A phenylalanine on a helix, flanked by small alanines and charged side chains, is the most distinctive residue of this binding site. It belongs to the target, the hydrogenase maturation factor HypA from Nitrosomonadales.

Target sequence: MTIRKEQAMHEMSLAEGVLQLIDEAGKREGFQRVTGVWLEIGKLAAVETEALRFCFDAVTRGSIAEGARLEILALPGQGWCMECAETVPMNESLDACPRCGGYQLQVTGGTEMRVKELEVE

The starting design is a 68-residue minibinder: QEYREPKELDTEEEAFEYLEREADGRRAYVEILPYTDRKGDKWDVYLLYVEDENGEYVAYAGAMVKVQ

The two are predicted to dock like this:
């Protein structure tokens, strides 16, 4: 087993950001316990969802979201195909255009993350 | 679909021993992530990635150790 010093900073930072949003919502709305969190994450956001789950569980220890269920919903990716001059679906950053088979795609959507819904008490 | 909370352990040695058992001889690697909790305590979070059937590395187990 080899130790990599690669950083999963994206997933940890993402989890911390989600908790910050949860805390702010709790202060604003008056809830003190979150039992479920639904995230929408673009397929092209380069997020490893199982790593995000571990980071989320670590980050939420001792918070109002400790033990909360985390549901991750994939959002479709989109790219502009220069050959076809239209927007086409993209599932991965290196996908070929589904219409022409070319690789002249510019990502136009599917890199975002947002908190869709919170289940509170 | 099942979430797995990182296992709190006392030392890095314990974390690697645990994660080696979880890897169960599979091709795997560990990433170490520093984290400061809300009390100001510092942790190292260890994420074990194992190779799946498609050759993709997926986070499979986690441990966390408080930094001295």
């Amino acid at each position: 087993m080899t130790i990599r010093k690669e950083q999963a900073m994206h997933e940890m930072s993402l989890a911390e950001g989600v908790l910050q949003l949860i805390d702010e919502a709790g202060k604003r709305e008056g809830f003190q316990r979150v039992t479920g969190v639904w995230l929408e994450i673009g397929k092209l956001a380069a997020v490893e969802t199982e790593a995000l789950r571990f980071c989320f569980d670590a980050v939420t220890r001792g918070s109002i979201a400790e033990g909360a269920r985390l549901e991750i919903l994939a959002l479709p990716g989109q790219g502009w195909c220069m050959e076809c001059a239209e927007t086409v679906p993209m599932n991965e950053s290196l996908d070929a255009c589904p219409r022409c088979g070319g690789y002249q795609l510019q990502v136009t959507g599917g890199t975002e993350m947002r908190v869709k819904e919170l289940e509170v008490e | 679909q099942e979430y797995r909370e990182p296992k709190e352990l006392d030392t890095e040695e314990e974390a690697f021993e645990y994660l080696e058992r979880e890897a169960d001889g599979r091709r795997a690697y560990v990433e170490i992530l520093p984290y400061t909790d809300r009390k100001g305590d510092k942790w190292d979070v260890y994420l074990l990635y194992v190779e799946d059937e498609n050759g993709e590395y997926v986070a499979y187990a986690g441990a966390m150790v408080k930094v001295q």

Every structure here, and every gain, loss or tie, is a computational estimate rather than a measurement. Each candidate makes substitutions in the parent, meaning the best binder so far.

Problem: True or false: R4->T + E5->W + A59->K is predicted to outperform the parent in binding the target.

Solution: False, it is predicted to do far worse. In the parent, binder R4 lies against target F54, binder E5 forms a salt bridge with target R61, and binder A59 nestles among target E50, A51 and F54. The candidate cannot be placed reliably on the target. A lysine may be too long for the alanine's niche, but any of the substitutions could contribute.

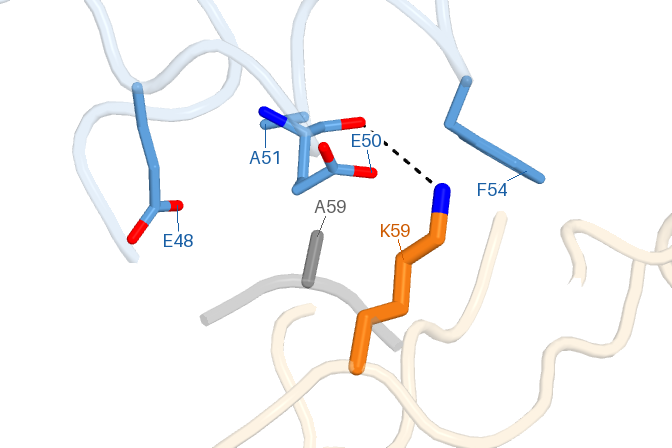
A59->K is shown near target E48, E50, A51 and F54, with the old side chain gray, the new one orange and target residues blue. Only one of the repeated predictions is pictured each time, with dashes for its possible hydrogen bonds; the description keeps to bonds found in a majority of the models.

Problem: Does P6->E + E31->R + L47->H hold onto the target as well as the parent in the model?

Solution: No, its modelled hold is far weaker. Binder P6 originally touches target F54, D57 and A58, and binder L47 covers target A51 and F54, while binder E31 only grazes the target. No dependable binding arrangement emerges afterward. Putting polar groups against a nonpolar patch is a plausible cause, though the effects cannot be separated.

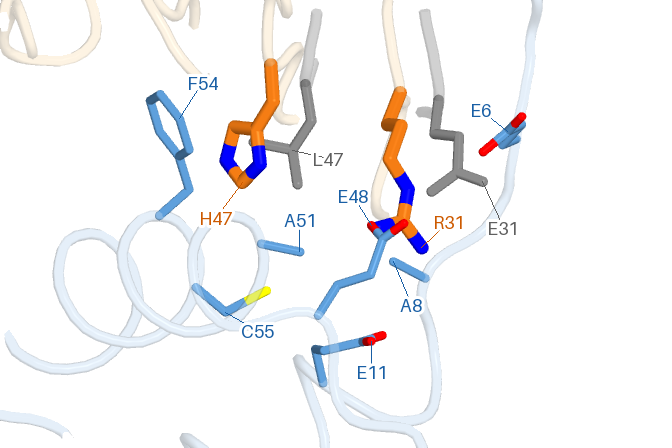
E31->R and L47->H are shown with target E6, A8, E11, E48, A51, F54 and C55.

Problem: Is L33->F predicted to bind the target more strongly?

Solution: No, it is predicted to bind more weakly. On the binder's first strand, L33 fits against target A8 and M12. With phenylalanine, the binder's placement becomes uncertain, which suggests that a rigid ring suits this space poorly.

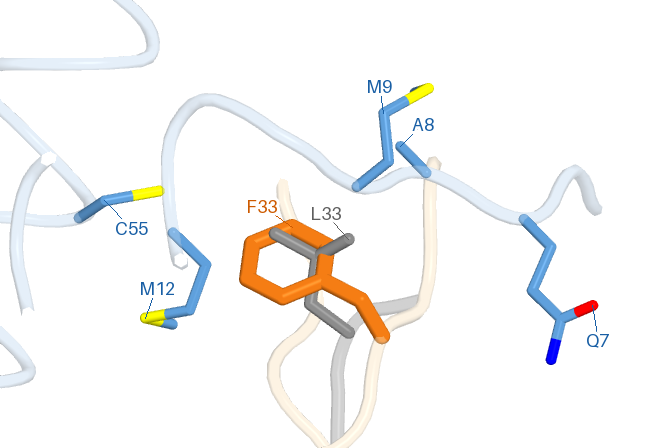
L33->F is shown among target Q7, A8, M9, M12 and C55.

Problem: Give a verdict on E20->A: tighter, looser or the same predicted binding?

Solution: Looser. This position on the binder's helix only brushes target M1, whether it holds glutamate or alanine, so the contacts do not explain the decline.

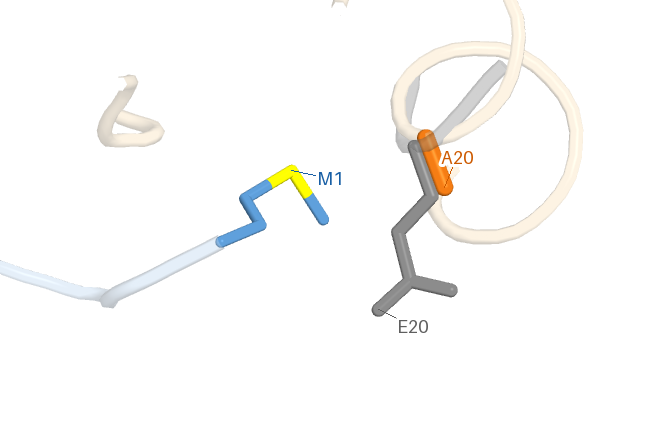
E20->A is shown beside target M1.

Problem: Label R38->H + A61->P as a gain, a loss or neutral for computed binding.

Solution: A large loss. From a loop, binder R38 leans on target L19 and pairs with the charge of target D23, while binder A61 scarcely reaches target F54. The candidate has no trustworthy docked position. Histidine is shorter than arginine and mostly uncharged, and proline may disrupt the binder's third strand, so either could be responsible.

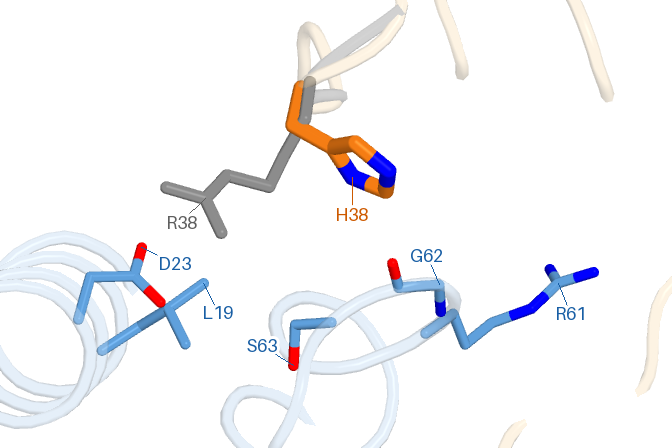
R38->H is shown with the candidate laid onto the parent's pose, near target L19, D23, R61, G62 and S63.

Problem: True or false: Y60->E is expected to bind better than the parent.

Solution: True, and this candidate becomes the parent. Both side chains, on the binder's third strand, merely skim target F54. Elsewhere, binder E5 gains packing against target R61, and binder F16 loses its contact with target M1. These shifts offer no clear explanation for the improvement.

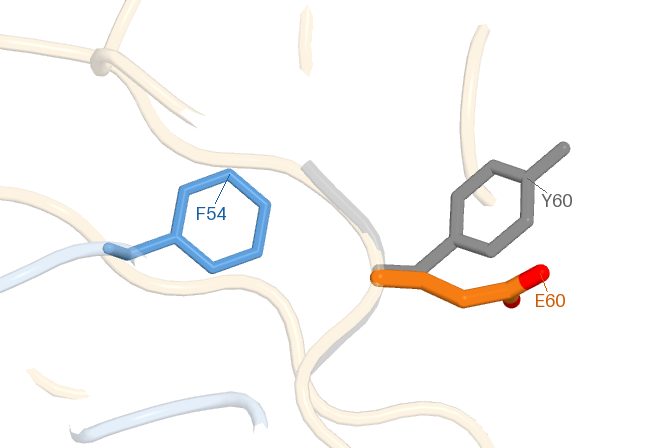
Y60->E is shown beside target F54.

Problem: In the model, does R4->Y keep hold of the target as well as before?

Solution: Yes, about as well, so the parent stays. Binder R4 forms a salt bridge with target E50 and rests on target R53 and F54, at the price of lying near that arginine's positive charge. Tyrosine hydrogen bonds to target E50 and packs against all three, but lacks the backbone hydrogen bond to target D57. The trade seems roughly even.

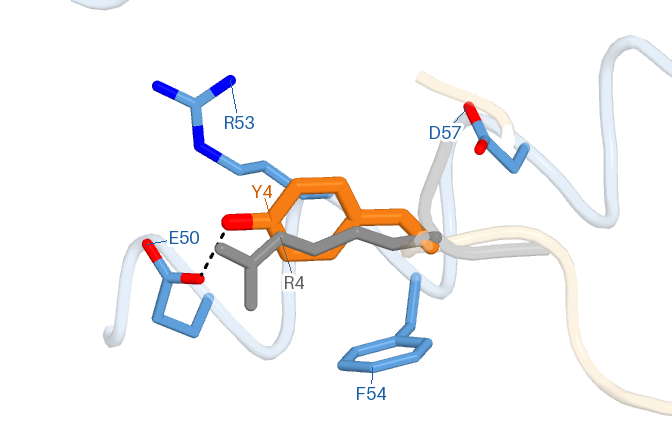
R4->Y is shown with target E50, R53, F54 and D57.

Problem: Is stronger binding predicted for P6->V + L33->I?

Solution: Yes, and both substitutions are carried forward. Binder V6 keeps proline's contacts with target F54 and A58, adds target D57, and makes backbone hydrogen bonds to target D57 and R61. Unlike proline, valine has a backbone NH to donate, which may help, although binder R4 and E5 lose their own backbone bonds to target D57.

Binder I33 retains target M12 and also reaches target A8, whose backbone gains a hydrogen bond with binder E31. Neither substitution can be credited alone.

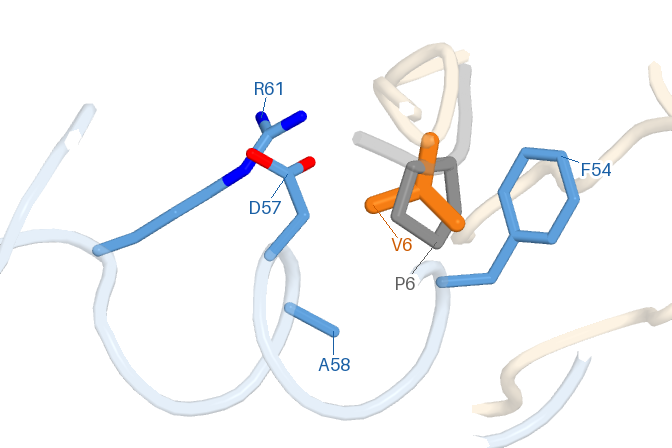
P6->V is shown with target F54, D57, A58 and R61.

Problem: What is the verdict on L47->F: tighter, looser or unchanged binding in the model?

Solution: Much looser. On the binder's second strand, leucine sits against target A51 and F54. Phenylalanine keeps target F54 but leaves target A51 for M12 and C55. Binder V6 also loses target A58, and binder A28 loses its backbone bond to target T2. The larger ring probably pushes the surrounding interface out of fit.

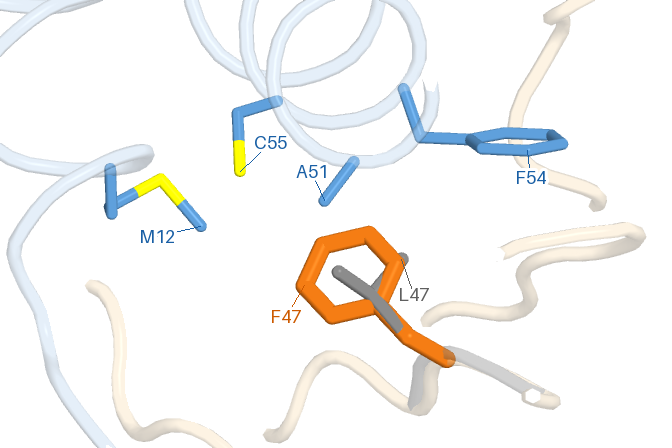
L47->F is shown among target M12, A51, F54 and C55.

Problem: Is R4->Y + F16->L + A28->S a predicted gain, loss or neutral change?

Solution: Neutral, so none is kept. Binder Y4 again exchanges a salt bridge with target E50 for a hydrogen bond and packing. Binder L16 touches target I3, as phenylalanine does in the parent. Binder S28 lacks alanine's backbone bond to target T2, with no evident net cost to the combination.

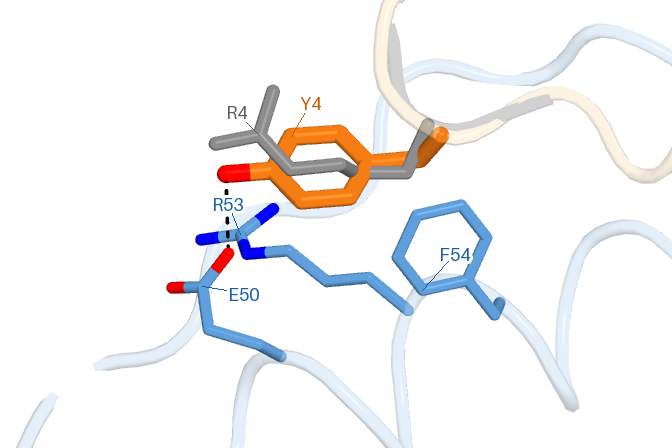
R4->Y is shown near target E50, R53 and F54.

Problem: True or false: R4->Y alone is predicted to outperform the current parent.

Solution: False, the two roughly tie. Tyrosine hydrogen bonds to target E50 in place of the salt bridge and still covers target R53 and F54, while binder V6 slips off target A58. Either long, polar-tipped side chain appears to serve here.

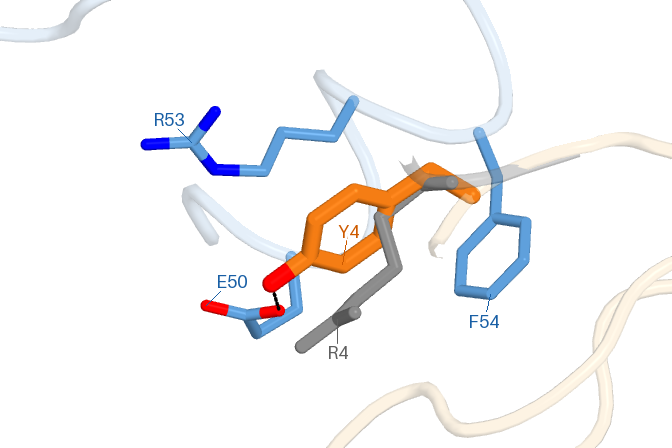
R4->Y is shown alongside target E50, R53 and F54.

Problem: Is T11->S + Y49->E expected to hold the target as well as the parent does?

Solution: Yes, about as well, and the parent is retained. Binder position 11 has no consistent target contact in either form. Binder Y49 rests on target A51, whereas glutamate gives up that contact and sits near the like charge of target E48. The backbone bond from binder A28 to target T2 also disappears. These changes look unfavorable, so the contacts leave the tie unexplained.

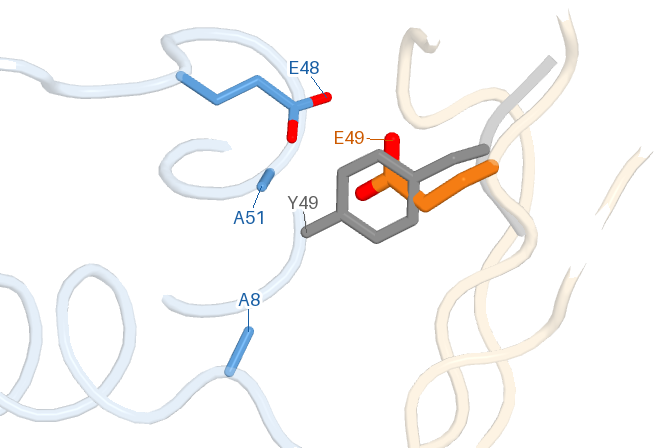
Y49->E is shown with target A8, E48 and A51.

Problem: Is R38->Y + M64->A predicted to bind more strongly?

Solution: No, weaker binding is predicted. Binder Y38 touches target G62 in place of arginine's packing on target L19 and salt bridge with target D23. Binder A64 loses methionine's contacts with target A58 and R61, presumably because it is too short. Either loss could matter.

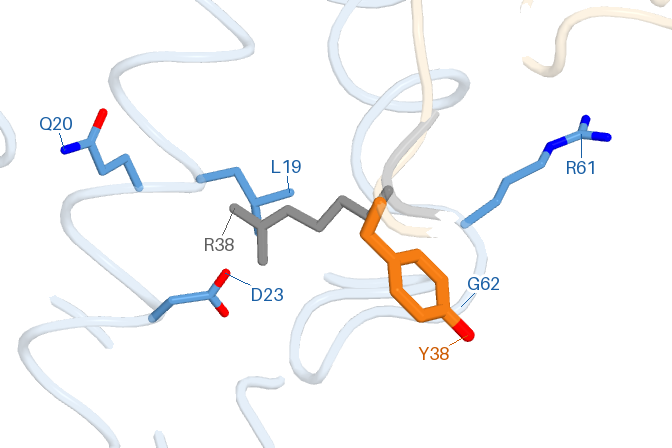
R38->Y is shown with target L19, Q20, D23, R61 and G62.

Problem: Give a verdict on A28->S: is computed binding tighter, looser or the same?

Solution: About the same, so the parent stands. Alanine and serine both pair with the backbone of target T2. That hydrogen bond uses main-chain atoms, which probably explains why either small residue is acceptable.

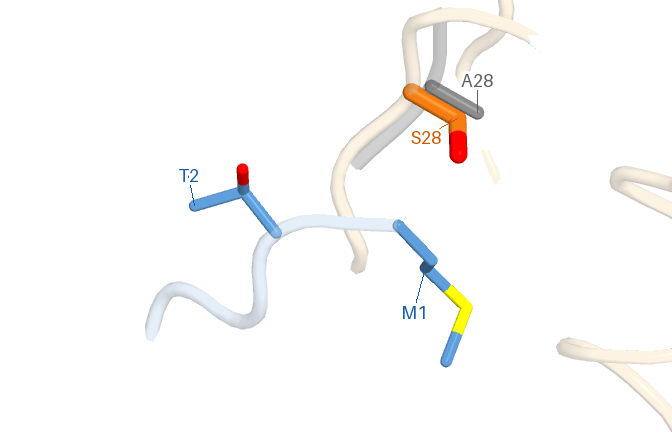
A28->S is shown beside target M1 and T2.

Problem: Label E20->D + V30->A + G62->D as a gain, a loss or neutral for predicted binding.

Solution: A large loss. Binder V30 lies against target M1 and pairs its backbone with target T2 and R4, joining strands of the two proteins. Binder E20 and G62 have only glancing contact with target M1 and F54, respectively. The candidate yields no reliable complex. Alanine favors strands less than valine does, and aspartate adds bulk and charge near the target's ring, but the blame cannot be assigned.

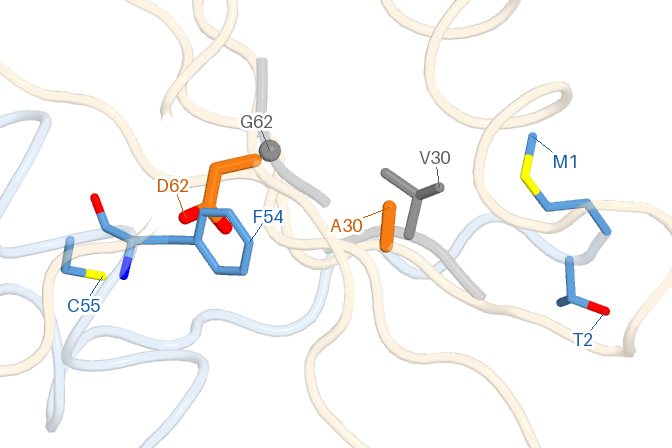
V30->A and G62->D are shown with the candidate laid onto the parent's pose, near target M1, T2, F54 and C55.

Problem: True or false: E60->R + M64->R would beat the parent in modelled binding.

Solution: False, it would fall short. Binder position 60 still hardly meets target F54. Binder R64 loses methionine's contact with target A58 and brings a positive charge up against target R61. Repulsion is a reasonable guess, though the charge reversal at binder position 60 may also count.

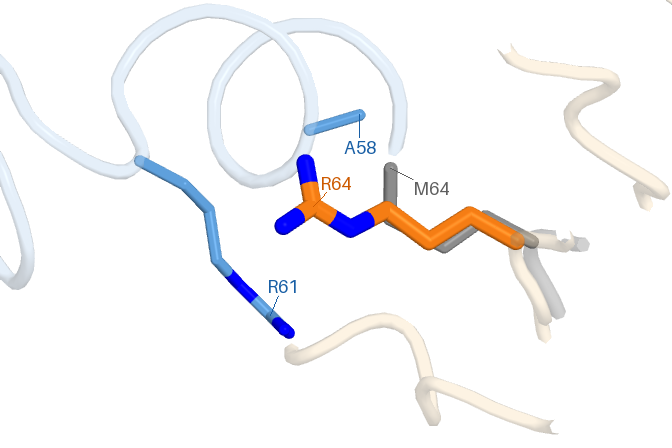
M64->R is shown with target A58 and R61.

Problem: Does F16->L + A28->S + Y49->F hold on as well as the parent in the model?

Solution: Yes, its predicted hold is even better, and all three substitutions are kept. Binder L16 preserves the contact with target I3, and binder S28 the backbone bond to target T2. Binder F49, lacking tyrosine's hydroxyl, reaches target M9 as well as A51. Elsewhere, binder E2 gains a salt bridge with target R53, and binder I32 packs against target I3 and pairs with the backbone of target R4, while binder E31 loses its bond to target A8.

The first two substitutions appear in earlier ties, which points toward Y49->F, but it is never tested alone and may depend on them.

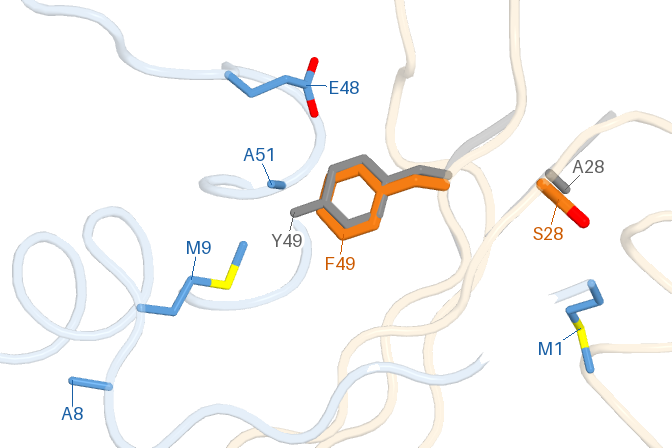
Y49->F and A28->S are shown with target M1, A8, M9, E48 and A51.

This candidate is the best design overall. It carries P6->V + F16->L + A28->S + L33->I + Y49->F + Y60->E, has a confidently modelled interface, and is predicted to bind far better than the starting design.

Final sequence: QEYREVKELDTEEEALEYLEREADGRRSYVEIIPYTDRKGDKWDVYLLFVEDENGEYVAEAGAMVKVQ

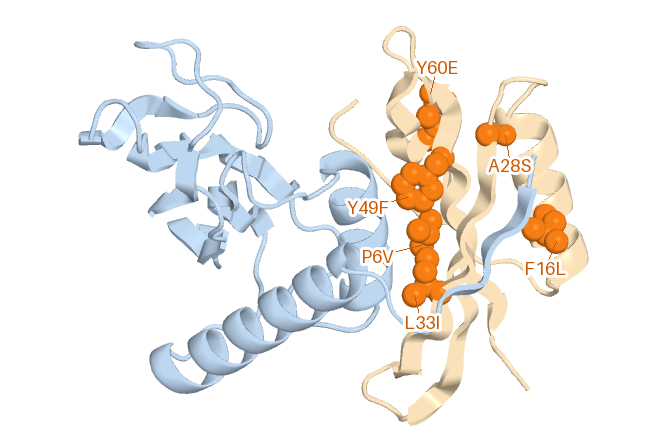
The whole final complex is shown with the target pale blue, the binder pale orange and the side chains that differ from the start as orange spheres.

Against this target, the predictions favor compact nonpolar side chains around target A51, F54 and A58, supplied by binder V6, L47 and A59. They also favor binder I33 against target M9 and M12, with binder F49 reaching target M9 and A51. Aromatic rings depend on location: phenylalanine fits at binder position 49 but is unfavorable at 33 and strongly so at 47.

The favored design pairs the backbone of binder residues 28, 30 and 32 with the target's N-terminal strand. At the edges, it keeps binder R38 by target L19 and D23, and binder M64 by target A58 and R61. Binder position 4 accepts arginine or tyrosine, and 28 accepts alanine or serine. Glutamate is preferred at binder positions 20 and 60, for reasons the contacts do not reveal. With less certainty, because the substitutions come in groups, the predictions argue against charged or polar replacements at binder positions 6, 47, 59 and 62, proline in the third strand, a smaller residue at 30, and a positive charge facing target R61.